An antibody Fv against a ketosteroid isomerase-related protein

The target is a ketosteroid isomerase-related protein from Pseudomonadota, possibly a single domain of it, and the binder is an antibody Fv.

Target sequence: MSTEANVAVARQFYDCFSAGDLEGVMATMSEDARFRVPGKPDEFGSAGWYDKAKIRRLFELMISRLKNGLRMEVLSVLADGDRVALEVASDGELENGRRYNNEYFVLFTIANGKIKEVREYNDTLHAYKTWIED

Starting design: VH: QVQLVESGGGLIQPGGSLRLSCAASGFTFRNFYMSWVRQAPGKGLEWVSVIEFGGSTYYADSVKGRFTISRDNSKNTLYLQMNSLRAEDTAVYYCARVGFLDETIEYWGQGTLVTVSS VL: QSALTQPPSASGSPGQSVTISCTGTSSDIGAYNYVSWYQQHPGKAPKLMIYEVSKRPSGVPDRFSGSKSGNTASLTVSGLQAEDEADYYCSSVISDWSSVVFGGGTKLTVL

The predicted pose of the binder on its target:
Amino acid sequence: MSTEANVAVARQFYDCFSAGDLEGVMATMSEDARFRVPGKPDEFGSAGWYDKAKIRRLFELMISRLKNGLRMEVLSVLADGDRVALEVASDGELENGRRYNNEYFVLFTIANGKIKEVREYNDTLHAYKTWIED
Amino acid sequence: QVQLVESGGGLIQPGGSLRLSCAASGFTFRNFYMSWVRQAPGKGLEWVSVIEFGGSTYYADSVKGRFTISRDNSKNTLYLQMNSLRAEDTAVYYCARVGFLDETIEYWGQGTLVTVSS
Amino acid sequence: QSALTQPPSASGSPGQSVTISCTGTSSDIGAYNYVSWYQQHPGKAPKLMIYEVSKRPSGVPDRFSGSKSGNTASLTVSGLQAEDEADYYCSSVISDWSSVVFGGGTKLTVL
């Protein structure tokens, strides 16, 4: 796959997320895909490596708590071969009134036109204060 | 080092009430799902209840309506209020730290015995 | 079905390997890769030995290994030692993620 095709797959992940199309998000991922959720294990119970089934469950939970979905904007791209790094910003409002507008740096590994691995990095304090804190 | 220490067990008559406590340390308590699991003497393990970050609670059918799980994040303490106790509730009750969205029991307390008998 | 099926007992001599099975359905063991194994010595609390089918927590020796095929998960204890004598319980999430089911337990005897 060309580097441009790999970038298109990674962008499609976020385009589908912004459109509220969870099936579209999941379709960009291979069946053996792994997704790293950031945080330190004893500081964040949600942190760690998720398989496709578990990351889908996390996305379903997030969507269920959002008023009008979550916009995901790709700000910049670095790519080399099968590796695509995206700088991303999110914006959404939870049903509890909190605003979630995180900033991300995300490394995708693409194989055979599908996402095989995602390493997500973000502002974990903002994620905590929005999704976890009482 | 993760520690979970249960207390509040004892002997109670059928129909009585008892409140269990679990003191947690060695991790950021408020950021983990917590659970109670019980084991009747000489028997296997039975899930009882789970409480999520935001306070949503879930119960096994055998205890629903009688038991209430709760937490106080400022005291790093998990609770189980047990009402309308029955002989079949006799068990060691374990406090548990549970893996997020996968129900793995990562750490167990030492347990506290509840005996329900006349 | 609300419980997973384990043999009630297993045995082996020091240095041998023993495999304990845990059989469920497509609605639990067969649904996802979230199977755990717990070791419990008499009078003690259970301890997590294996999670996510085959992963070991820090501090668990690599002679403990896990696997799964279809609706059956397996725990293998190699290089059997006297301290491995304990009860072993498997667990699995169920397909709707609403709870966890446990096996009935296997008493492992070291001969």
């Amino acid at each position: 796959m060309s580097t441009e095709a790999n970038v298109a797959v990674a962008r499609q992940f976020y385009d589908c997320f912004s459109a509220g199309d969870l099936e579209g998000v999941m379709a960009t991922m291979s069946e053996d895909a792994r997704f790293r959720v950031p945080g330190k294990p004893d500081e964040f119970g949600s942190a760690g490596w998720y398989d496709k089934a578990k990351i889908r469950r996390l996305f379903e939970l997030m969507i269920s708590r959002l008023k009008n979905g979550l916009r995901m904007e790709v700000l910049s791209v670095l790519a080399d071969g099968d590796r695509v790094a995206l700088e991303v910003a999110s914006d959404g409002e939870l049903e509890n009134g909190r605003r979630y507008n995180n900033e991300y740096f995300v490394l995708f590994t693409i194989a055979n036109g599908k996402i095989k691995e995602v390493r997500e990095y973000n502002d974990t304090l903002h994620a905590y204060k929005t999704w976890i804190e009482d | 080092q993760v520690q979970l220490v249960e207390s509040g067990g004892g002997l109670i008559q059928p129909g009585g009430s008892l409140r269990l406590s679990c003191a947690a340390s060695g991790f950021t308590f408020r950021n983990f799902y917590m659970s109670w699991v019980r084991q009747a003497p000489g028997k296997g393990l039975e899930w009882v209840s789970v409480i999520e970050f935001g306070g949503s609670t879930y119960y096994a059918d055998s205890v629903k309506g009688r038991f209430t799980i709760s937490r106080d994040n400022s005291k790093n303490t998990l609770y189980l209020q047990m009402n309308s106790l029955r002989a079949e509730d006799t068990a060691v009750y374990y406090c548990a730290r549970v893996g997020f969205l996968d129900e793995t029991i990562e750490y167990w307390g030492q347990g506290t015995l509840v005996t329900v008998s006349s | 079905q609300s419980a997973l099926t384990q043999p009630p007992s297993a045995s082996g001599s020091p240095g041998q390997s023993v495999t304990i099975s845990c059989t469920g359905t497509s609605s639990d063991i067969g649904a996802y890769n979230y199977v755990s194994w717990y070791q419990q010595h008499p009078g003690k609390a259970p301890k997590l030995m294996i999670y996510e089918v085959s992963k070991r927590p820090s501090g668990v020796p690599d002679r403990f290994s896990g696997s799964k095929s279809g609706n059956t998960a397996s725990l293998t204890v190699s290089g059997l030692q006297a301290e491995d004598e304990a009860d072993y319980y498997c667990s699995s999430v169920i397909s709707d993620w609403s709870s966890v089911v446990f096996g009935g337990g296997t008493k492992l005897t070291v001969l």

The site takes in a target loop from Pro41 to Ser46, then Tyr50 and Asp51, a helical face carrying Ala53, Lys54, Arg57, Leu58, Leu61 and Arg65, and the C-terminal stretch from Tyr128 to Asp134. Binder residues are marked heavy or light and numbered sequentially along each chain, not by an antibody scheme.

All structures and outcomes here are computed, not measured. Each candidate is made from the best design so far, the parent, and compared with it.

We begin with heavy Asn31 to Asp and heavy Phe100 to Ile, a pair predicted to bind far worse. In the parent, heavy Asn31 hydrogen-bonds to the backbone of target Glu43 and Gly45, while heavy Phe100 lies against target Gly45, Ser46, Tyr50, Leu58 and Leu61. The candidate has no reliable placement. An acid beside target Glu43 and the loss of a broad ring are both plausible causes.

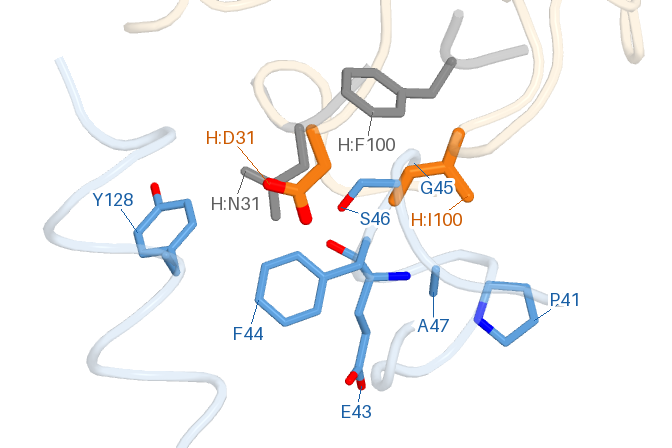
Heavy Asn31 to Asp and Phe100 to Ile, overlaid on the parent's pose near target Glu43, Gly45 and Tyr128, with old side chains gray, new ones orange and target residues blue. Dashes in these pictures mark polar contacts in a single prediction; the description keeps to bonds found in a majority of the models.

Introduced into the parent, heavy Arg30 to Ser produces a predicted gain in binding. The arginine packs against target Tyr128, whereas the serine only grazes Tyr128 and Ile132, and light Trp97 picks up target Lys54. The contacts give no clear reason, though shedding a long, flexible cation may help. This becomes the parent.

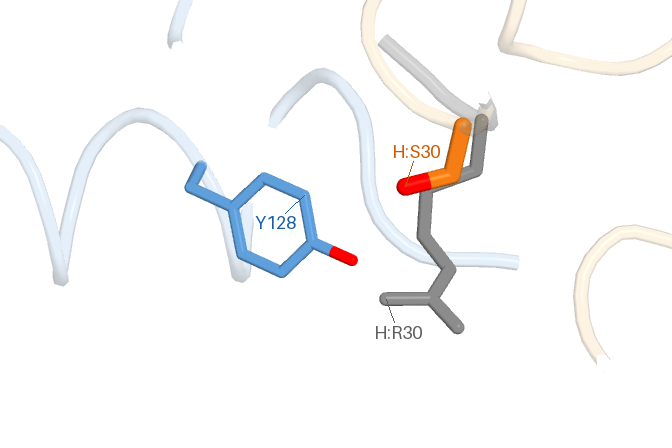
Heavy Arg30 to Ser beside target Tyr128.

With heavy Ser30 to Asp, Phe32 to Ile, Phe53 to Leu and Phe100 to Ile, predicted affinity comes out far behind. The rings had covered target Asp42 and Gly45 (heavy Phe32), Ile132 (heavy Phe53), and Ser46, Tyr50 and Leu58 (heavy Phe100). No convincing complex emerges, perhaps because aliphatic side chains cannot replace those flat faces.

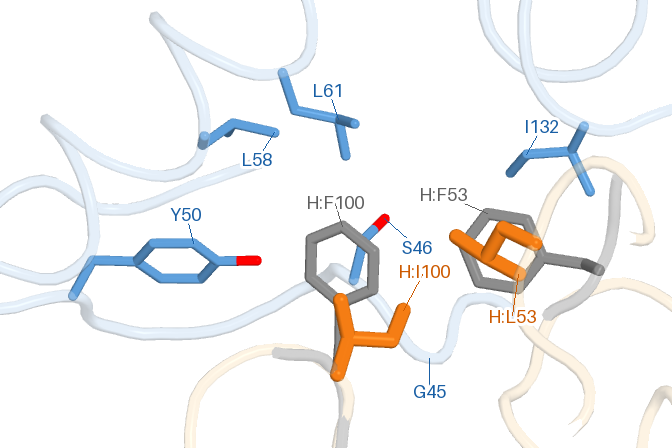
Heavy Phe100 to Ile and Phe53 to Leu, overlaid on the parent's pose near target Tyr50, Leu58, Leu61 and Ile132.

For heavy Phe53 to Leu alone, predicted affinity falls sharply. Both side chains pack against target Ile132, so the contacts do not explain the drop. I would infer that the ring's shape matters beyond its hydrophobicity.

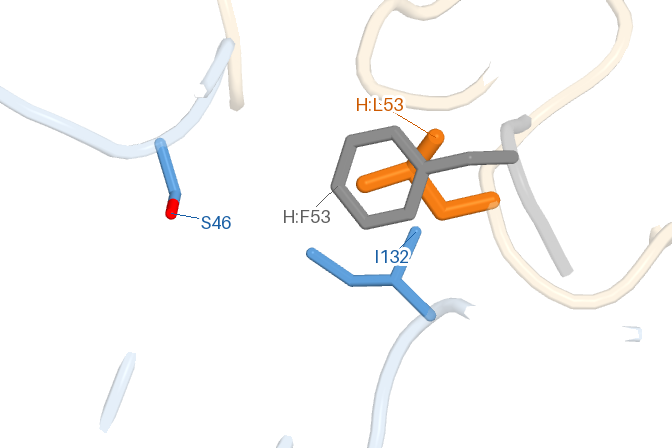
Heavy Phe53 to Leu beside target Ser46 and Ile132.

The candidate with heavy Ser30 to Tyr, Asn31 to Gln and Phe53 to Trp, plus light Trp97 to Gln, is modelled as binding much worse. The larger heavy side chains do reach the target: Tyr30 meets target Tyr128, Gln31 adds target Phe44 and Ile132, and Trp53 adds target Ser46. But light Gln97 gives up the tryptophan's packing on target Ala53, Lys54 and Arg57, and light Tyr32 and Tyr34 lose packing too. Gains on one side may not pay for losses on the other.

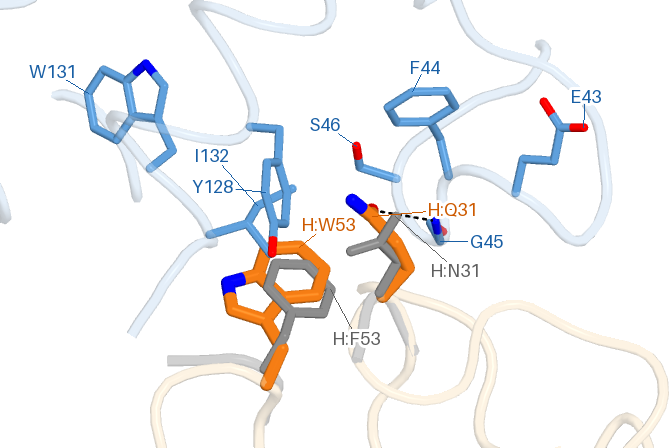
Heavy Asn31 to Gln and Phe53 to Trp among target Glu43, Phe44, Ser46, Tyr128 and Ile132.

Heavy Asn31 to Gly, Asp102 to Pro and Glu103 to Gly, together with light Trp97 to Phe, produce a large predicted loss. No dependable pose is found. Proline removes the salt bridge from heavy Asp102 to target Lys54 and, with a glycine next door, could reshape CDR-H3, but no edit can be singled out.

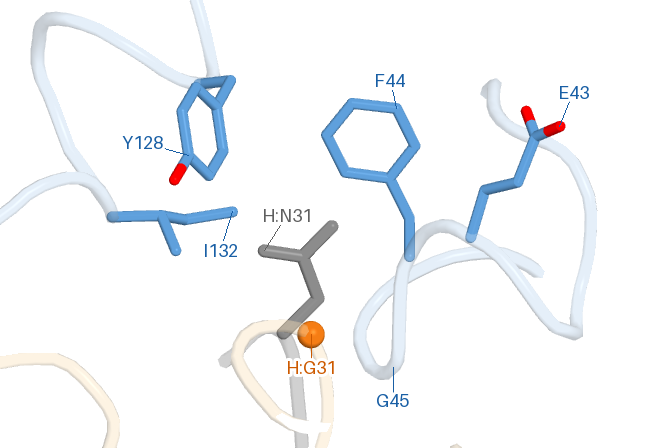
Heavy Asn31 to Gly, overlaid on the parent's pose near target Glu43, Gly45 and Tyr128.

The computed affinity of light Trp97 to Asn comes out well behind the parent's. The indole rests on target Ala53, Lys54 and Arg57, while the asparagine makes no lasting contact. Light Tyr32 also leaves target Ala53, and light Tyr34 stops packing on target Asp51. New hydrogen bonds from heavy Ser30 and Leu101 apparently do not compensate.

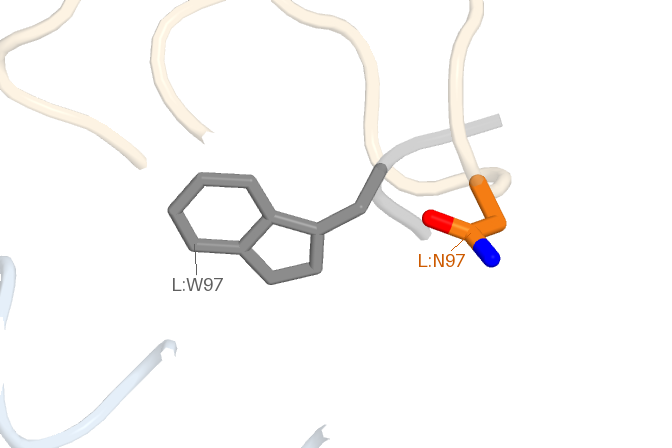
Light Trp97 to Asn, with the parent overlaid on the new pose and no target residue near enough to draw.

For heavy Phe53 to Ile with heavy Asp102 to Asn, expected affinity drops steeply. The isoleucine loses target Ile132, and the neutral amide only brushes target Lys54 where there was a salt bridge. Heavy Glu103 and light Glu52 form new bridges to target Arg57 and Lys54 respectively, but heavy Asn31 loses its backbone bond to target Gly45. Either edit could be responsible.

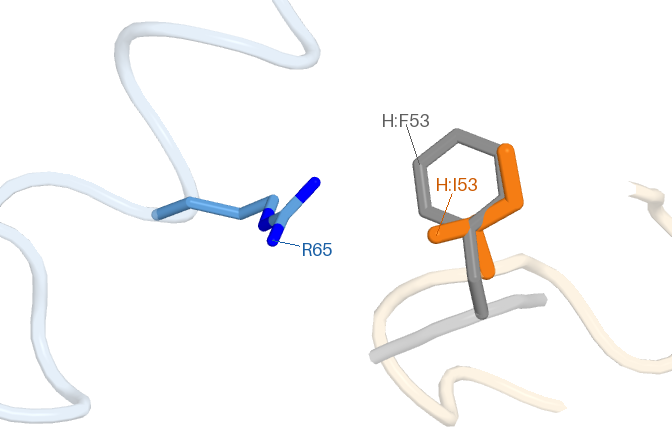
Heavy Phe53 to Ile near target Arg65, with the parent overlaid on the new pose.

Heavy Glu52 to Lys is predicted to bind far worse. The glutamate forms a salt bridge with target Arg65, and the lysine finds no stable partner. Turning an attraction into a likely repulsion is the natural reading.

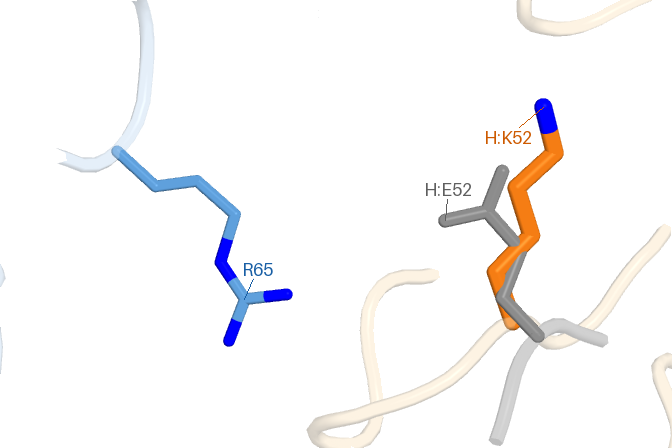
Heavy Glu52 to Lys beside target Arg65.

Put into the parent, heavy Asp102 to Ser produces a large loss in modelled binding. The salt bridge to target Lys54 disappears and the pose shifts. Heavy Leu101 and light Val93 gain contact with target Arg57, while heavy Asn31 loses contacts with target Glu43, Gly45 and Tyr128. This suggests that the charge pair helps position the whole Fv.

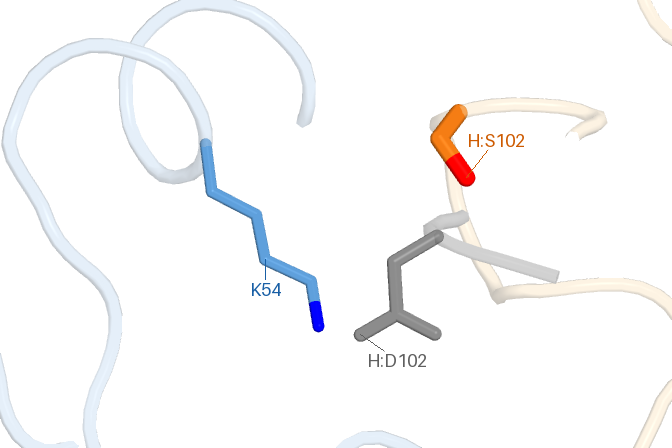
Heavy Asp102 to Ser beside target Lys54.

With heavy Phe32 to Trp, Phe53 to Tyr and Asp102 to Pro, plus light Asn33 to Asp, predicted affinity comes out far behind. The pose is too uncertain to read. The candidate again lacks the acid facing target Lys54, and it adds one where light Asn33 had skimmed target Asp51, so the larger rings cannot be judged separately.

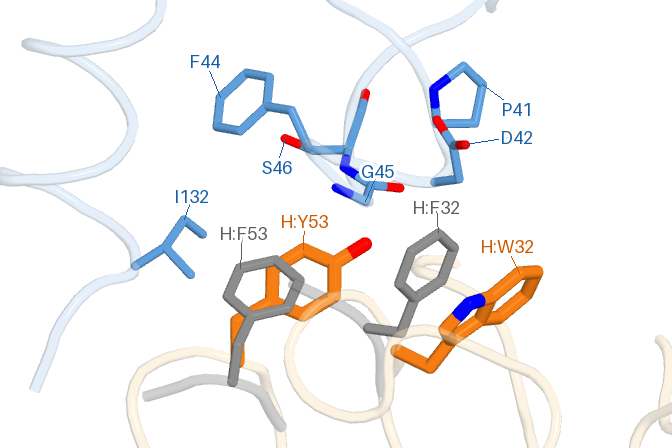
Heavy Phe32 to Trp and Phe53 to Tyr near target Asp42, Gly45 and Ile132.

For heavy Phe27 to Leu with light Asn33 to Lys, predicted affinity falls. The old residues lightly touch target Asp42 and Asp51 respectively, and neither replacement holds a contact, so the lysine finds no salt bridge. New contacts appear at target Arg56 and Arg57, but heavy Phe32 loses target Asp42 and heavy Phe100 loses target Tyr50. The effect may be indirect, through loop support.

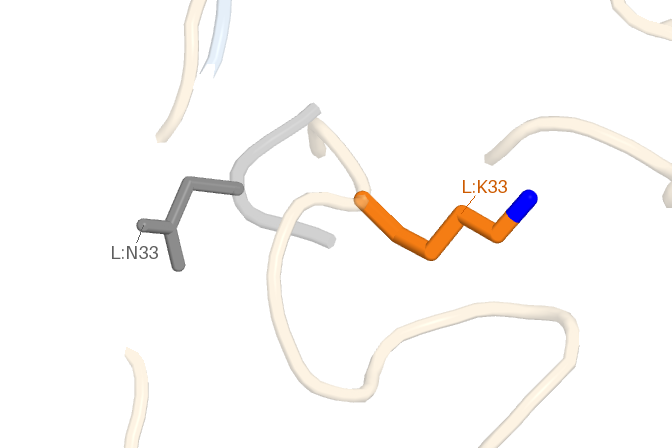
Light Asn33 to Lys, with the parent overlaid on the new pose and no target residue close enough to show.

Heavy Phe27 to Val and Phe32 to Thr, with light Tyr32 to Phe and Tyr34 to Phe, give a candidate expected to bind much worse. Heavy Thr32 no longer covers target Asp42 and Gly45. Light Phe34, lacking the hydroxyl, loses the hydrogen bond to target Asp51 and lies on target Ala53, Lys54 and Arg57. The pose shifts, gaining bonds from CDR-H2 but losing backbone bonds to target Gly45 and Lys54, probably a poor exchange.

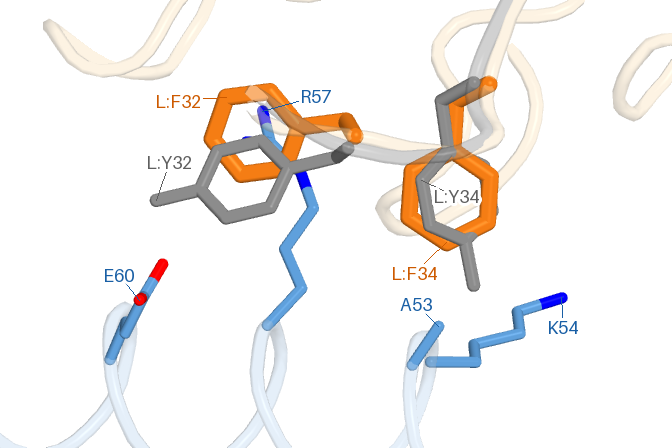
Light Tyr32 to Phe and Tyr34 to Phe near target Ala53, Lys54, Arg57 and Glu60, with the parent overlaid on the new pose.

Introduced together, heavy Asn31 to Gly and Asp102 to Glu produce a predicted gain in binding. The glycine gives up the side-chain contacts with target Glu43 and Tyr128 but keeps the backbone bond to target Gly45, and heavy Ser30 now hydrogen-bonds to target Tyr128. The glutamate keeps the salt bridge to target Lys54 and also packs against it, presumably through its extra methylene. The credit cannot be divided, and both edits pass into the new parent.

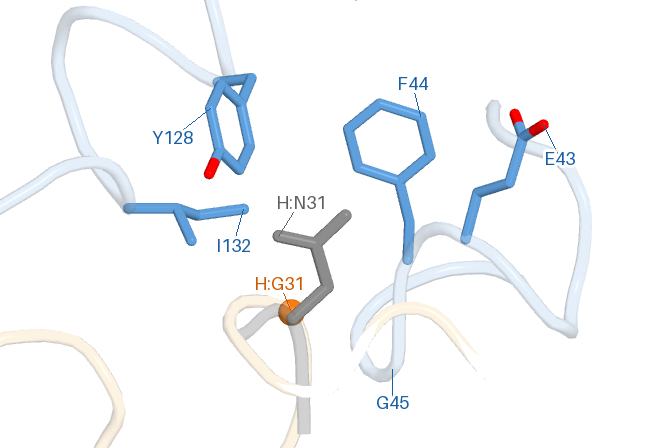
Heavy Asn31 to Gly near target Glu43, Gly45 and Tyr128.

With heavy Tyr33 to Glu and Gly99 to Leu, plus light Val93 to Leu and Trp97 to Gly, computed affinity comes out ahead. Neither new heavy residue holds a target contact, and light Leu93 only grazes target Arg57. Light Gly97 trades the indole's packing for a backbone hydrogen bond to target Arg57. Light Tyr34 loses its bond to target Asp51, while heavy Ser30, Phe32 and Phe53 gain packing on target Tyr128, Glu43 and Gly45 respectively. Glycine may allow a backbone approach that asparagine and glutamine do not, though its companions could be responsible. All four edits are carried forward.

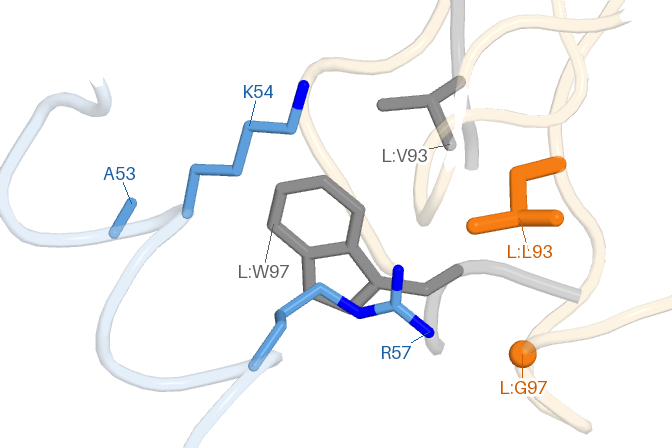
Light Trp97 to Gly and Val93 to Leu near target Ala53, Lys54 and Arg57.

For heavy Ser56 to Pro, predicted affinity stays about level. Either residue just brushes target Arg65, so this position seems peripheral. The parent keeps its serine.

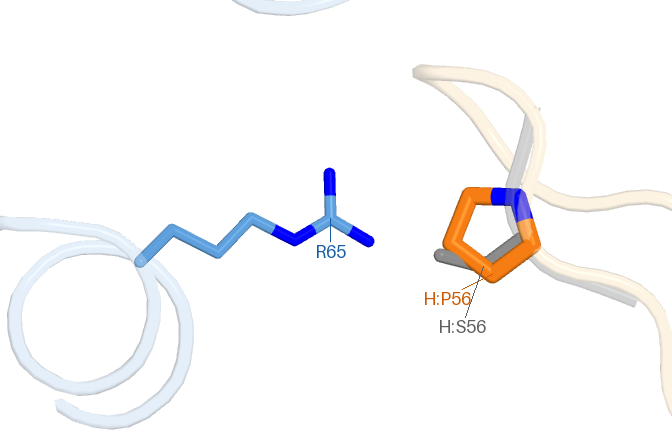
Heavy Ser56 to Pro beside target Arg65.

Heavy Leu101 to Asp is modelled as binding far worse. The leucine packs on target Lys54, Arg57 and Leu58. The aspartate gains a salt bridge to target Arg57 but loses packing on the other two, and heavy Phe100 loses its backbone bond to target Lys54. This spot appears to need nonpolar cover more than another charge pair.

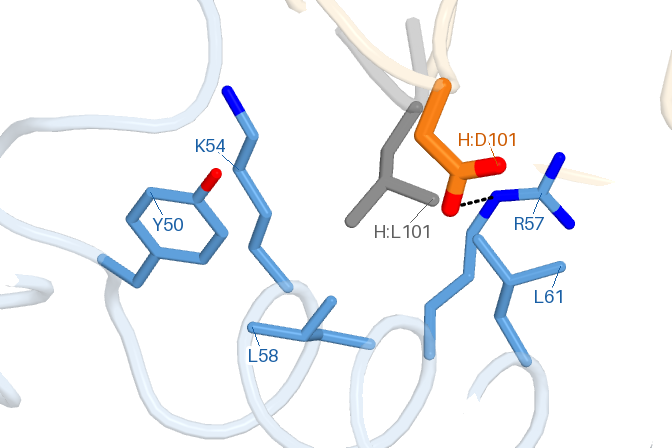
Heavy Leu101 to Asp among target Lys54, Arg57, Leu58 and Leu61.

The best design overall carries heavy Arg30 to Ser, Asn31 to Gly, Tyr33 to Glu, Gly99 to Leu and Asp102 to Glu, with light Val93 to Leu and Trp97 to Gly. It is predicted to bind far better than the start, with a confidently modelled interface.

Final design: VH: QVQLVESGGGLIQPGGSLRLSCAASGFTFSGFEMSWVRQAPGKGLEWVSVIEFGGSTYYADSVKGRFTISRDNSKNTLYLQMNSLRAEDTAVYYCARVLFLEETIEYWGQGTLVTVSS VL: QSALTQPPSASGSPGQSVTISCTGTSSDIGAYNYVSWYQQHPGKAPKLMIYEVSKRPSGVPDRFSGSKSGNTASLTVSGLQAEDEADYYCSSLISDGSSVVFGGGTKLTVL

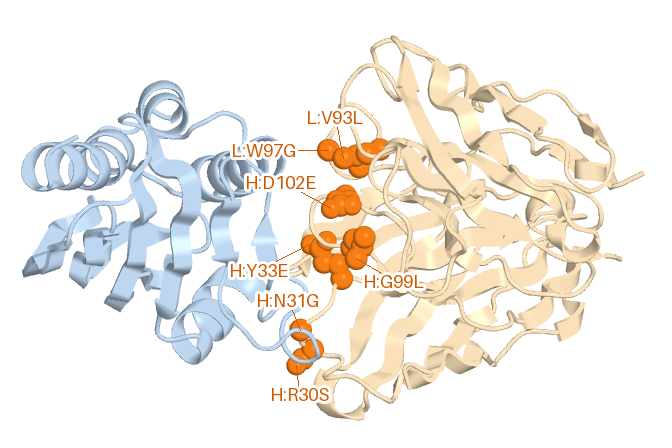
The final complex, with the target pale blue, the binder pale orange and side chains changed from the start as orange spheres.

On the target's helical face, the predictions favor nonpolar cover flanked by an acid. Heavy Leu101 lies over target Lys54, Arg57 and Leu58, and heavy Glu102 pairs with target Lys54. Heavy Phe100 covers target Ser46, Leu58 and Leu61, though it was only ever replaced alongside other edits. Around the target's loop and C-terminus, they favor phenylalanine at heavy 53 against target Gly45, Ser46 and Ile132, and small residues at heavy 30 and 31. Heavy Phe32 covers target Asp42 to Gly45, and backbone hydrogen bonds run from heavy Thr28, Gly31, Gly54 and Gly55. At light 97, tryptophan packing against target Arg57 serves, as does a glycine backbone bond in the company of the other edits.

The predictions argue against removing the acid at heavy 102, putting an aspartate at heavy 101, swapping the heavy 53 ring for leucine, or placing asparagine at light 97. They also disfavor lysine at heavy 52 near target Arg65, although the original salt bridge there is not among the final design's contacts.